Target: the CASTOR ACT domain-containing protein from Sporidiobolaceae.

Target sequence: MATLDLSNPALELSFLPTQLSVIQLAPSRAIPPKLVEAVTSAGPDDFVSITRCPDEISVILATTLLDELYPPTAKEQPVESLGPWVAVKVKGPMDLSLTGILHELSRPLKTASVPIFASSTWNTDYVLIEERHKGAGRAALEEAGWKFAA

Starting nanobody binder, numbered sequentially: QVQLVESGGGLVQAGGSLRLSCAASGRTLGNYIMGWFRQAPGKEREIVGAISPSGSETYYADSVRGRVTISRDYAQNTVYLQMNSLKPEDTAVYYCAAKRRTRNGYGTDPDAYDYWGQGTQVTVSS

Backbone model:
Amino acid sequence: MATLDLSNPALELSFLPTQLSVIQLAPSRAIPPKLVEAVTSAGPDDFVSITRCPDEISVILATTLLDELYPPTAKEQPVESLGPWVAVKVKGPMDLSLTGILHELSRPLKTASVPIFASSTWNTDYVLIEERHKGAGRAALEEAGWKFAA
Amino acid sequence: QVQLVESGGGLVQAGGSLRLSCAASGRTLGNYIMGWFRQAPGKEREIVGAISPSGSETYYADSVRGRVTISRDYAQNTVYLQMNSLKPEDTAVYYCAAKRRTRNGYGTDPDAYDYWGQGTQVTVSS
């Protein structure tokens, strides 16, 4: 069984600064144009993810962007899961020899009863935890040997 | 399961200022639209303003626009209503309310709100 070397620089953790929302769009055939525009105009520090699956469209985006798209005066609102969320980013890049990263990242969070929402990209993993659990989540990861950027 | 408790009401002279607070317990409201409503004697409950879950988007009724500000403190799970330049016609019971974003209806419509506080009296004297 290969054990991750948590001193590996690619495994350094950081919190993204932006509060995130995870939403499910109603089963319509089209993704709203304003949401597509948000992805295409996002800056290098933004996190926006649109995933179309069988049976759903799942979206991760800044809560401020969600509020802009669906202000309090809007009649329709998307389905939203728990939250708000904060993302723990693994620095990356991940190569194929690094196995079990998500498992080793999620295990201390499970032990601390911190629910997660995972999102993987080409280069790395993000683990979203509810903002109210940020402190407990950080503590659990550090106790398990993970290192956070200063 | 959410309880909302308003505070900060009282008697104030016309032209004065007052800050109302709405403390939530039972659940964090970080993904709720929060609204302030008021009801004067003999009148229906009306919107004062609303604030988005992130706090970045606000709405204010025309009758109070420019005189009130809604803000949120996520760490304390609390919403504030700052009222300035108060007029006798602002005299009312003020209510805090929470609307799940996913609930149908406008954030200006009291019938769209899931949870309500018991209210706090604001009286503006001449």

Every structure and outcome here is a computer prediction, and none has been measured experimentally.

## Trial 1: CDR1 and CDR3

The binder receives Ile33→Val/Tyr106→Phe. Ile33 rests on target Pro72, and Tyr106 lies against target Ala74 and Lys75. The modelled interaction gets much weaker, so the starting design remains the baseline. No reliable pose emerges to show whether the missing methyl, the missing hydroxyl or both matter.

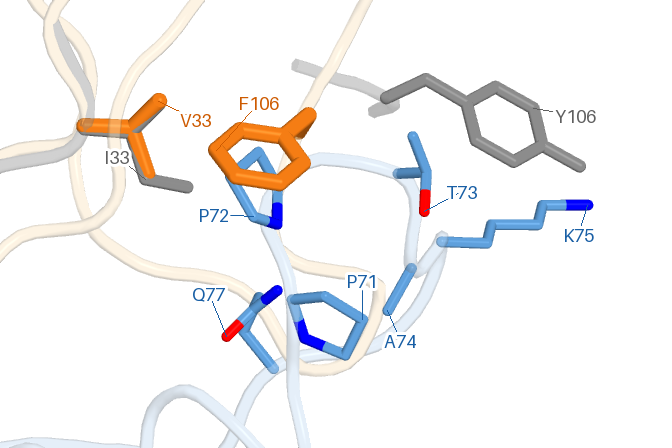
Binder Ile33→Val/Tyr106→Phe is overlaid on the baseline pose, with old side chains gray, new ones orange, and target residues including Pro72, Ala74 and Lys75 blue. Throughout, dashed lines are the polar contacts of just the one model drawn; the text goes by what most predictions agree on, which may be fewer bonds.

## Trial 2: CDR1 and CDR2

Ile33→Gly/Glu57→Thr removes the binder side chain on target Pro72 and shortens the one against target Asp67 and Glu68. The pair comes out far behind in the prediction, with its placement uncertain. Lost nonpolar contact with the proline ring may contribute.

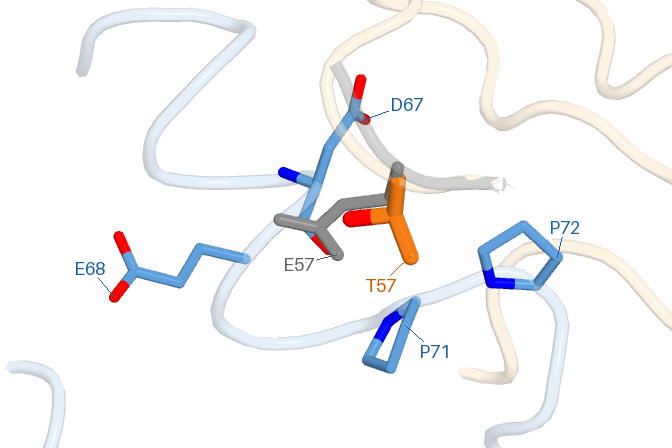
Binder Glu57→Thr is overlaid on the baseline pose beside target Asp67 and Glu68.

## Trial 3: CDR2 and CDR3

Tyr59→Trp/Tyr106→Phe alters two binder aromatics, the first touching target Thr73 and the second Ala74 and Lys75. This is predicted to be strongly deleterious, and no dependable contacts can be read. Phe106 recurs from trial 1, suggesting that a polar tip is useful here, though neither trial isolates it.

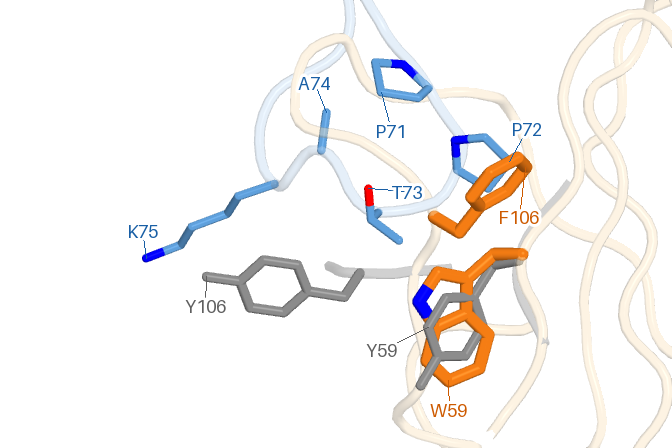
Binder Tyr59→Trp/Tyr106→Phe is superimposed on the baseline pose near target Thr73, Ala74 and Lys75.

## Trial 4: CDR1 and CDR2

The mutations are Asn31→Asp/Ser54→Arg. Binder Asn31 touches target Gly83, while binder Ser54 sits against target Thr63 and Thr64 and hydrogen-bonds to Asp67 through both backbone and hydroxyl. The modelled interaction becomes far weaker, leaving the pose unresolved. Arginine may be too bulky for this snug site, or the new charge at 31 may be unwelcome.

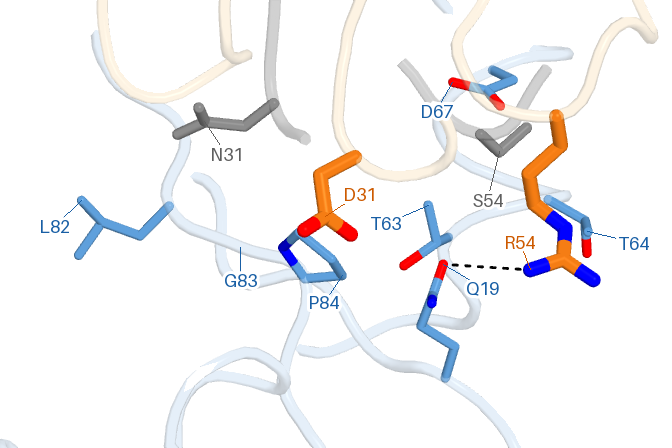
Binder Asn31→Asp/Ser54→Arg appears with target Thr63, Thr64, Asp67 and Gly83.

## Trial 5: CDR1 and CDR2

Ile33→Leu/Pro53→Ile reshapes the binder side chain on target Pro72 and replaces a proline that only grazes target Asp67. In the prediction, the variant falls far behind and has no trustworthy placement. Leucine matches isoleucine in size, so branching may matter at 33, but Ile53 could equally be responsible.

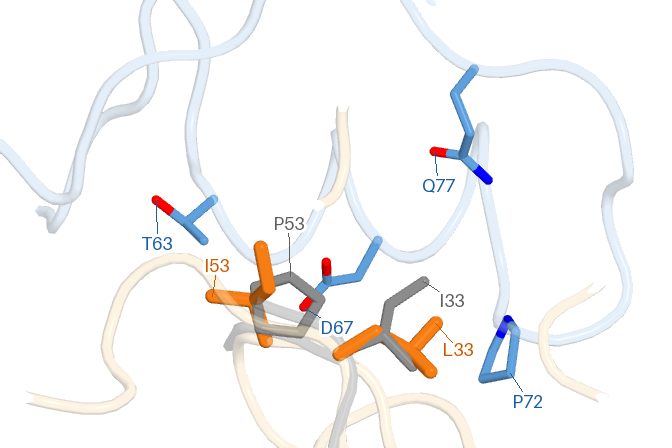
Binder Ile33→Leu/Pro53→Ile is shown near target Thr63, Asp67 and Pro72.

## Trial 6: CDR2 and CDR3

Pro53→Val/Tyr106→Arg replaces the binder proline skimming target Asp67 and the tyrosine against target Ala74 and Lys75. The modelled interaction gets stronger, and both mutations enter the baseline.

Val53 now meets target Thr63. Arg106 lies along target Thr73 and Lys75 and hydrogen-bonds to the Thr73 backbone, as suits a long side chain tipped with donors. Together these gains seem to outweigh the loss of binder Arg101's hydrogen bond to the target Tyr70 backbone.

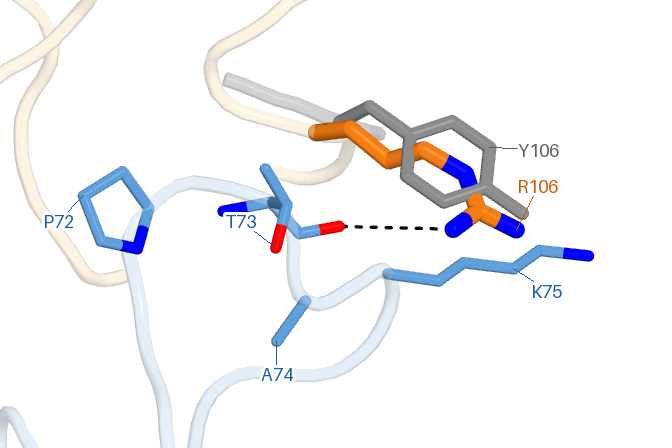
Binder Tyr106→Arg is drawn beside target Thr73, Ala74 and Lys75.

## Trial 7: CDR1 and CDR3

Next comes Asn31→Ala/Arg101→Pro. Binder Asn31 touches target Gly83. Binder Arg101 forms salt bridges with target Asp67 and Glu80, leans on Leu66 and hydrogen-bonds to Gln77. The pair is predicted to be highly deleterious, with no clear binding arrangement. Proline might distort CDR3, although the loss of Asn31 may also count.

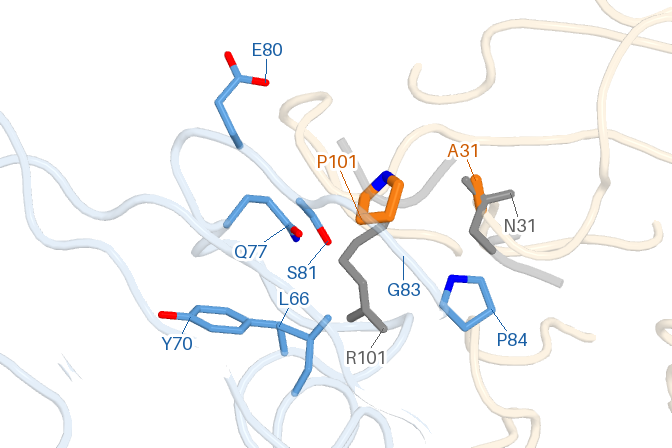
Binder Asn31→Ala/Arg101→Pro appears among target Leu66, Gln77, Glu80 and Gly83.

## Trial 8: CDR3

Arg101→Asn/Thr108→Asn replaces the same salt-bridging binder arginine and a threonine that brushes target Pro72 and Thr73. The result is predicted to be neutral, and the baseline stands.

Asn101 hydrogen-bonds to target Ser81, while Asn108 finds no lasting partner. Binder Ser56 gains a hydrogen bond to target Asp67, binder Thr102 reaches target Ser81, and binder Glu57 leaves target Glu68. The salt bridges appear dispensable, perhaps because the new contacts compensate.

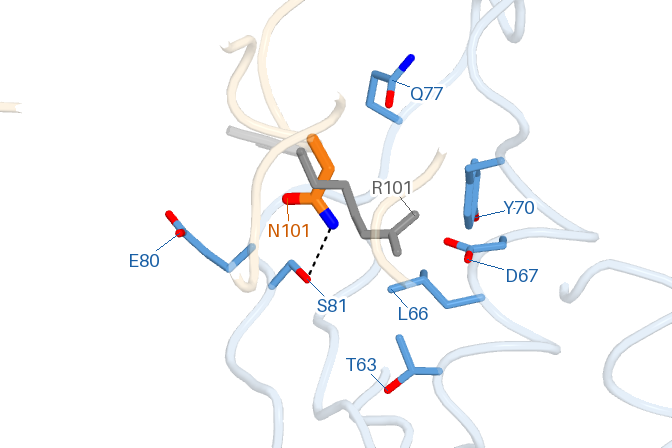
Binder Arg101→Asn is shown with target Asp67, Glu80 and Ser81.

## Trial 9: CDR3

Arg101→Ile/Thr102→Ile changes the binder arginine bridging target Asp67 and Glu80, along with its neighbor on target Val79 and Glu80. This design comes out ahead in the prediction and becomes the baseline.

Ile101 settles against target Tyr70 and Pro78, and Ile102 covers Pro78, Val79 and Glu80. Binder Asn31 gains hydrogen bonds to the backbone and side chain of target Ser81, while binder Glu57 loses target Glu68. The tyrosine and proline rings plausibly offer a nonpolar patch that suits isoleucine, though the two mutations' contributions cannot be separated.

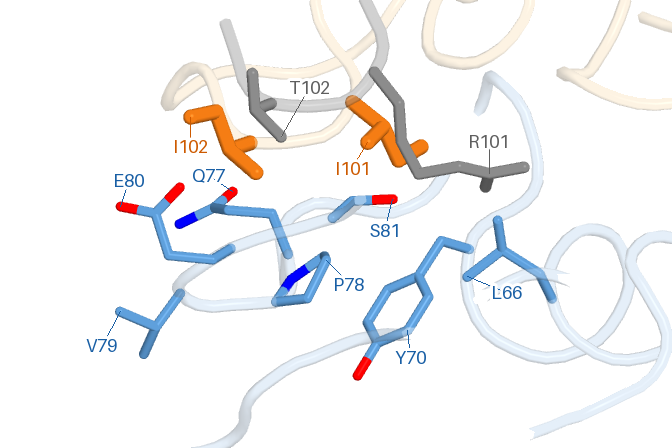
Binder Arg101→Ile/Thr102→Ile is drawn with target Tyr70, Pro78, Val79 and Glu80.

## Trial 10: CDR3

With Ile101→His/Asn104→Gly, the binder exchanges the isoleucine on target Tyr70 and Pro78 and an asparagine in faint contact with target Gln77. A much weaker modelled interaction follows, without a credible pose. Histidine may fit the patch poorly, or glycine may loosen the loop.

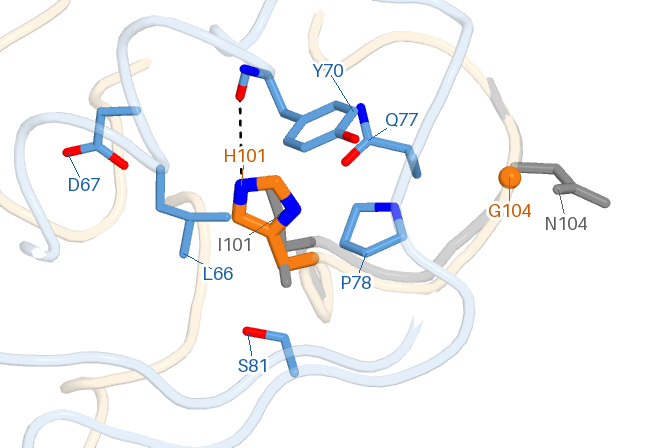
Binder Ile101→His/Asn104→Gly appears near target Tyr70, Gln77 and Pro78.

## Trial 11: CDR1 and CDR3

The mutations are Ile33→Pro/Arg106→Lys. Binder Ile33 rests on target Pro72, and binder Arg106 bonds to the target Thr73 backbone while touching Lys75. The prediction puts this pair far behind and cannot place it reliably. Proline may disturb the backbone at 33, and the shorter lysine may miss arginine's hydrogen bond.

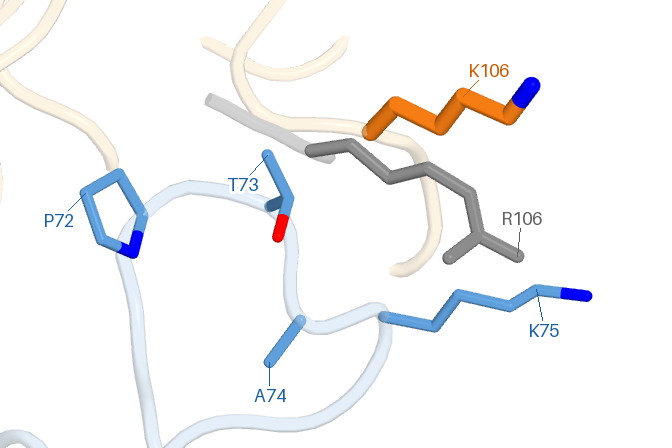
Binder Arg106→Lys is shown beside target Thr73 and Lys75.

## Trial 12: CDR1 and CDR2

Thr28→Asp/Ser54→Ala adds a charge where the binder just reaches target Arg132 and removes a hydroxyl bonded to target Asp67. The combination is predicted to be beneficial and is carried forward as the baseline.

Asp28 forms a salt bridge with Arg132. Ala54 keeps the backbone hydrogen bond to Asp67 and still fits against target Thr63 and Thr64, although binder Val53 slips off Thr63. The charge pairing is a plausible but unisolated source of the gain, and the serine hydroxyl seems unnecessary.

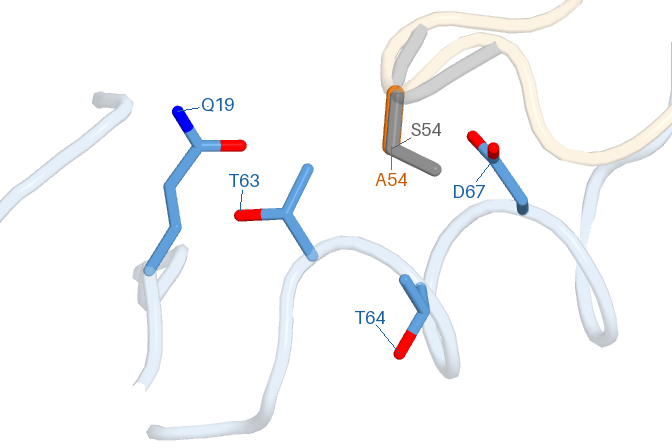
Binder Ser54→Ala is drawn with target Thr63, Thr64 and Asp67.

## Trial 13: CDR2 and CDR3

Gly55→Thr/Ile101→Ser replaces a binder glycine whose backbone bonds to target Asp67 and the isoleucine against target Tyr70 and Pro78. The modelled interaction weakens sharply, and the new contacts are uncertain. Threonine may strain the turn around Asp67. Serine also sacrifices nonpolar surface, though the earlier tolerance of Asn101 argues against blaming polarity alone.

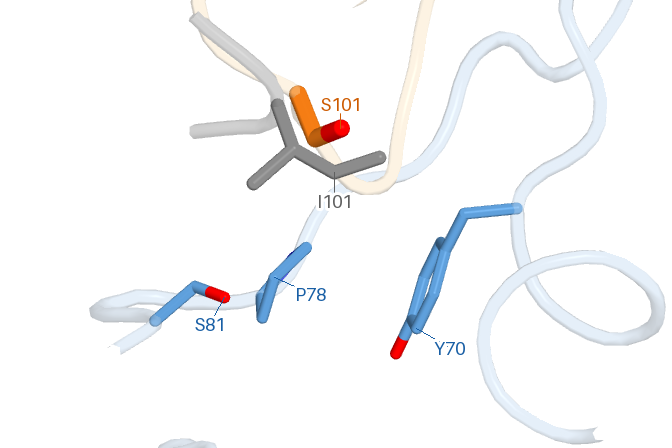
Binder Ile101→Ser is overlaid on the baseline pose near target Tyr70, Pro78 and Ser81.

## Trial 14: CDR2 and CDR3

Val53→Tyr/Ile102→Phe introduces two rings. Binder Val53 touches target Leu66 and bonds through its backbone to Asp67, while binder Ile102 spans target Pro78 to Glu80. The change is predicted to be severely deleterious, yielding no convincing pose. Either ring could be too large for its site.

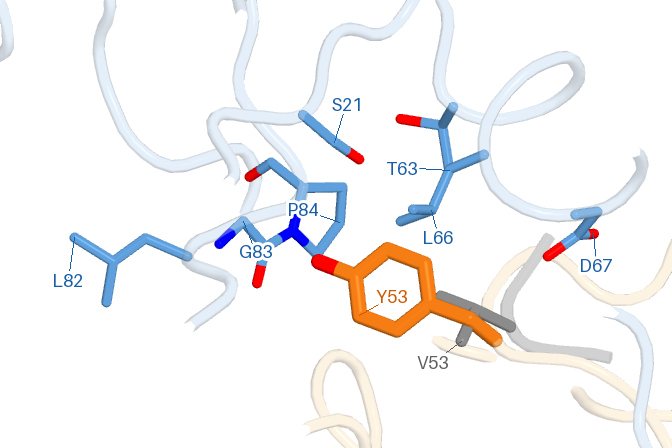
Binder Val53→Tyr appears among target Thr63, Leu66 and Asp67.

## Trial 15: CDR3

Asn104→Ser/Arg106→Tyr replaces binder residues that hydrogen-bond to target Gln77 and the Thr73 backbone, respectively. The variant comes out about level in the prediction, so the baseline is kept.

Ser104 scarcely reaches Gln77, while Tyr106 lies across target Thr73, Ala74 and Lys75. Binder Val53 regains target Thr63, and binder Asn31 loses its bond to the target Ser81 backbone. Added packing may offset the lost hydrogen bonds.

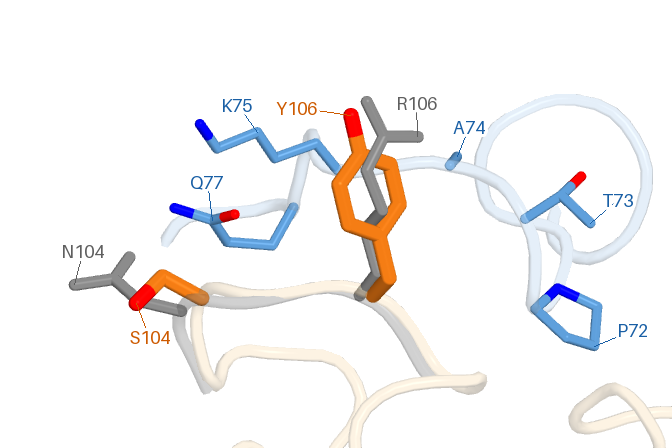
Binder Asn104→Ser/Arg106→Tyr is shown with target Thr73, Ala74, Lys75 and Gln77.

## What the predictions favor

The best design is that of trial 12, carrying Thr28→Asp/Pro53→Val/Ser54→Ala/Arg101→Ile/Thr102→Ile/Tyr106→Arg. It comes out far ahead of the start in the prediction, with moderate confidence in its interface.

Final sequence: QVQLVESGGGLVQAGGSLRLSCAASGRDLGNYIMGWFRQAPGKEREIVGAISVAGSETYYADSVRGRVTISRDYAQNTVYLQMNSLKPEDTAVYYCAAKRIIRNGRGTDPDAYDYWGQGTQVTVSS

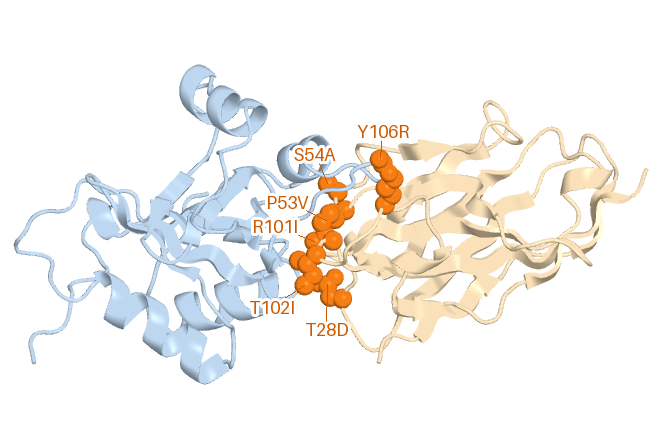
The final complex shows the target in pale blue and the binder in pale orange, with side chains changed from the start as orange spheres.

The predictions favor a compact CDR2 around target Asp67, which takes hydrogen bonds from binder Ser52, Ser56 and the backbone of residues 53 to 56. Valine at 53, a small residue at 54 and glycine at 55 suit this turn. In CDR3, they favor branched aliphatic side chains at 101 and 102, over target Tyr70 and Pro78 to Glu80.

Target Pro72 is held by nonpolar binder Ile33 and Ala50 and by a backbone hydrogen bond with Gly107. Nearby, binder position 106 accepts a large side chain with a polar tip, either arginine or tyrosine. Polar pairings complete the interface: binder Asp28 with target Arg132, binder Asn31 with target Ser81 and Gly83, and the apparently replaceable binder Asn104 with target Gln77.

In the binder, the predictions discourage replacing Ile33, Asn31 or Gly55, adding bulk beyond valine at 53, and placing arginine at 54 or phenylalanine at 102. The same goes for proline, histidine or serine at 101, and phenylalanine or lysine at 106. Every mutation is tested with a partner, so each warning about a single position remains an inference.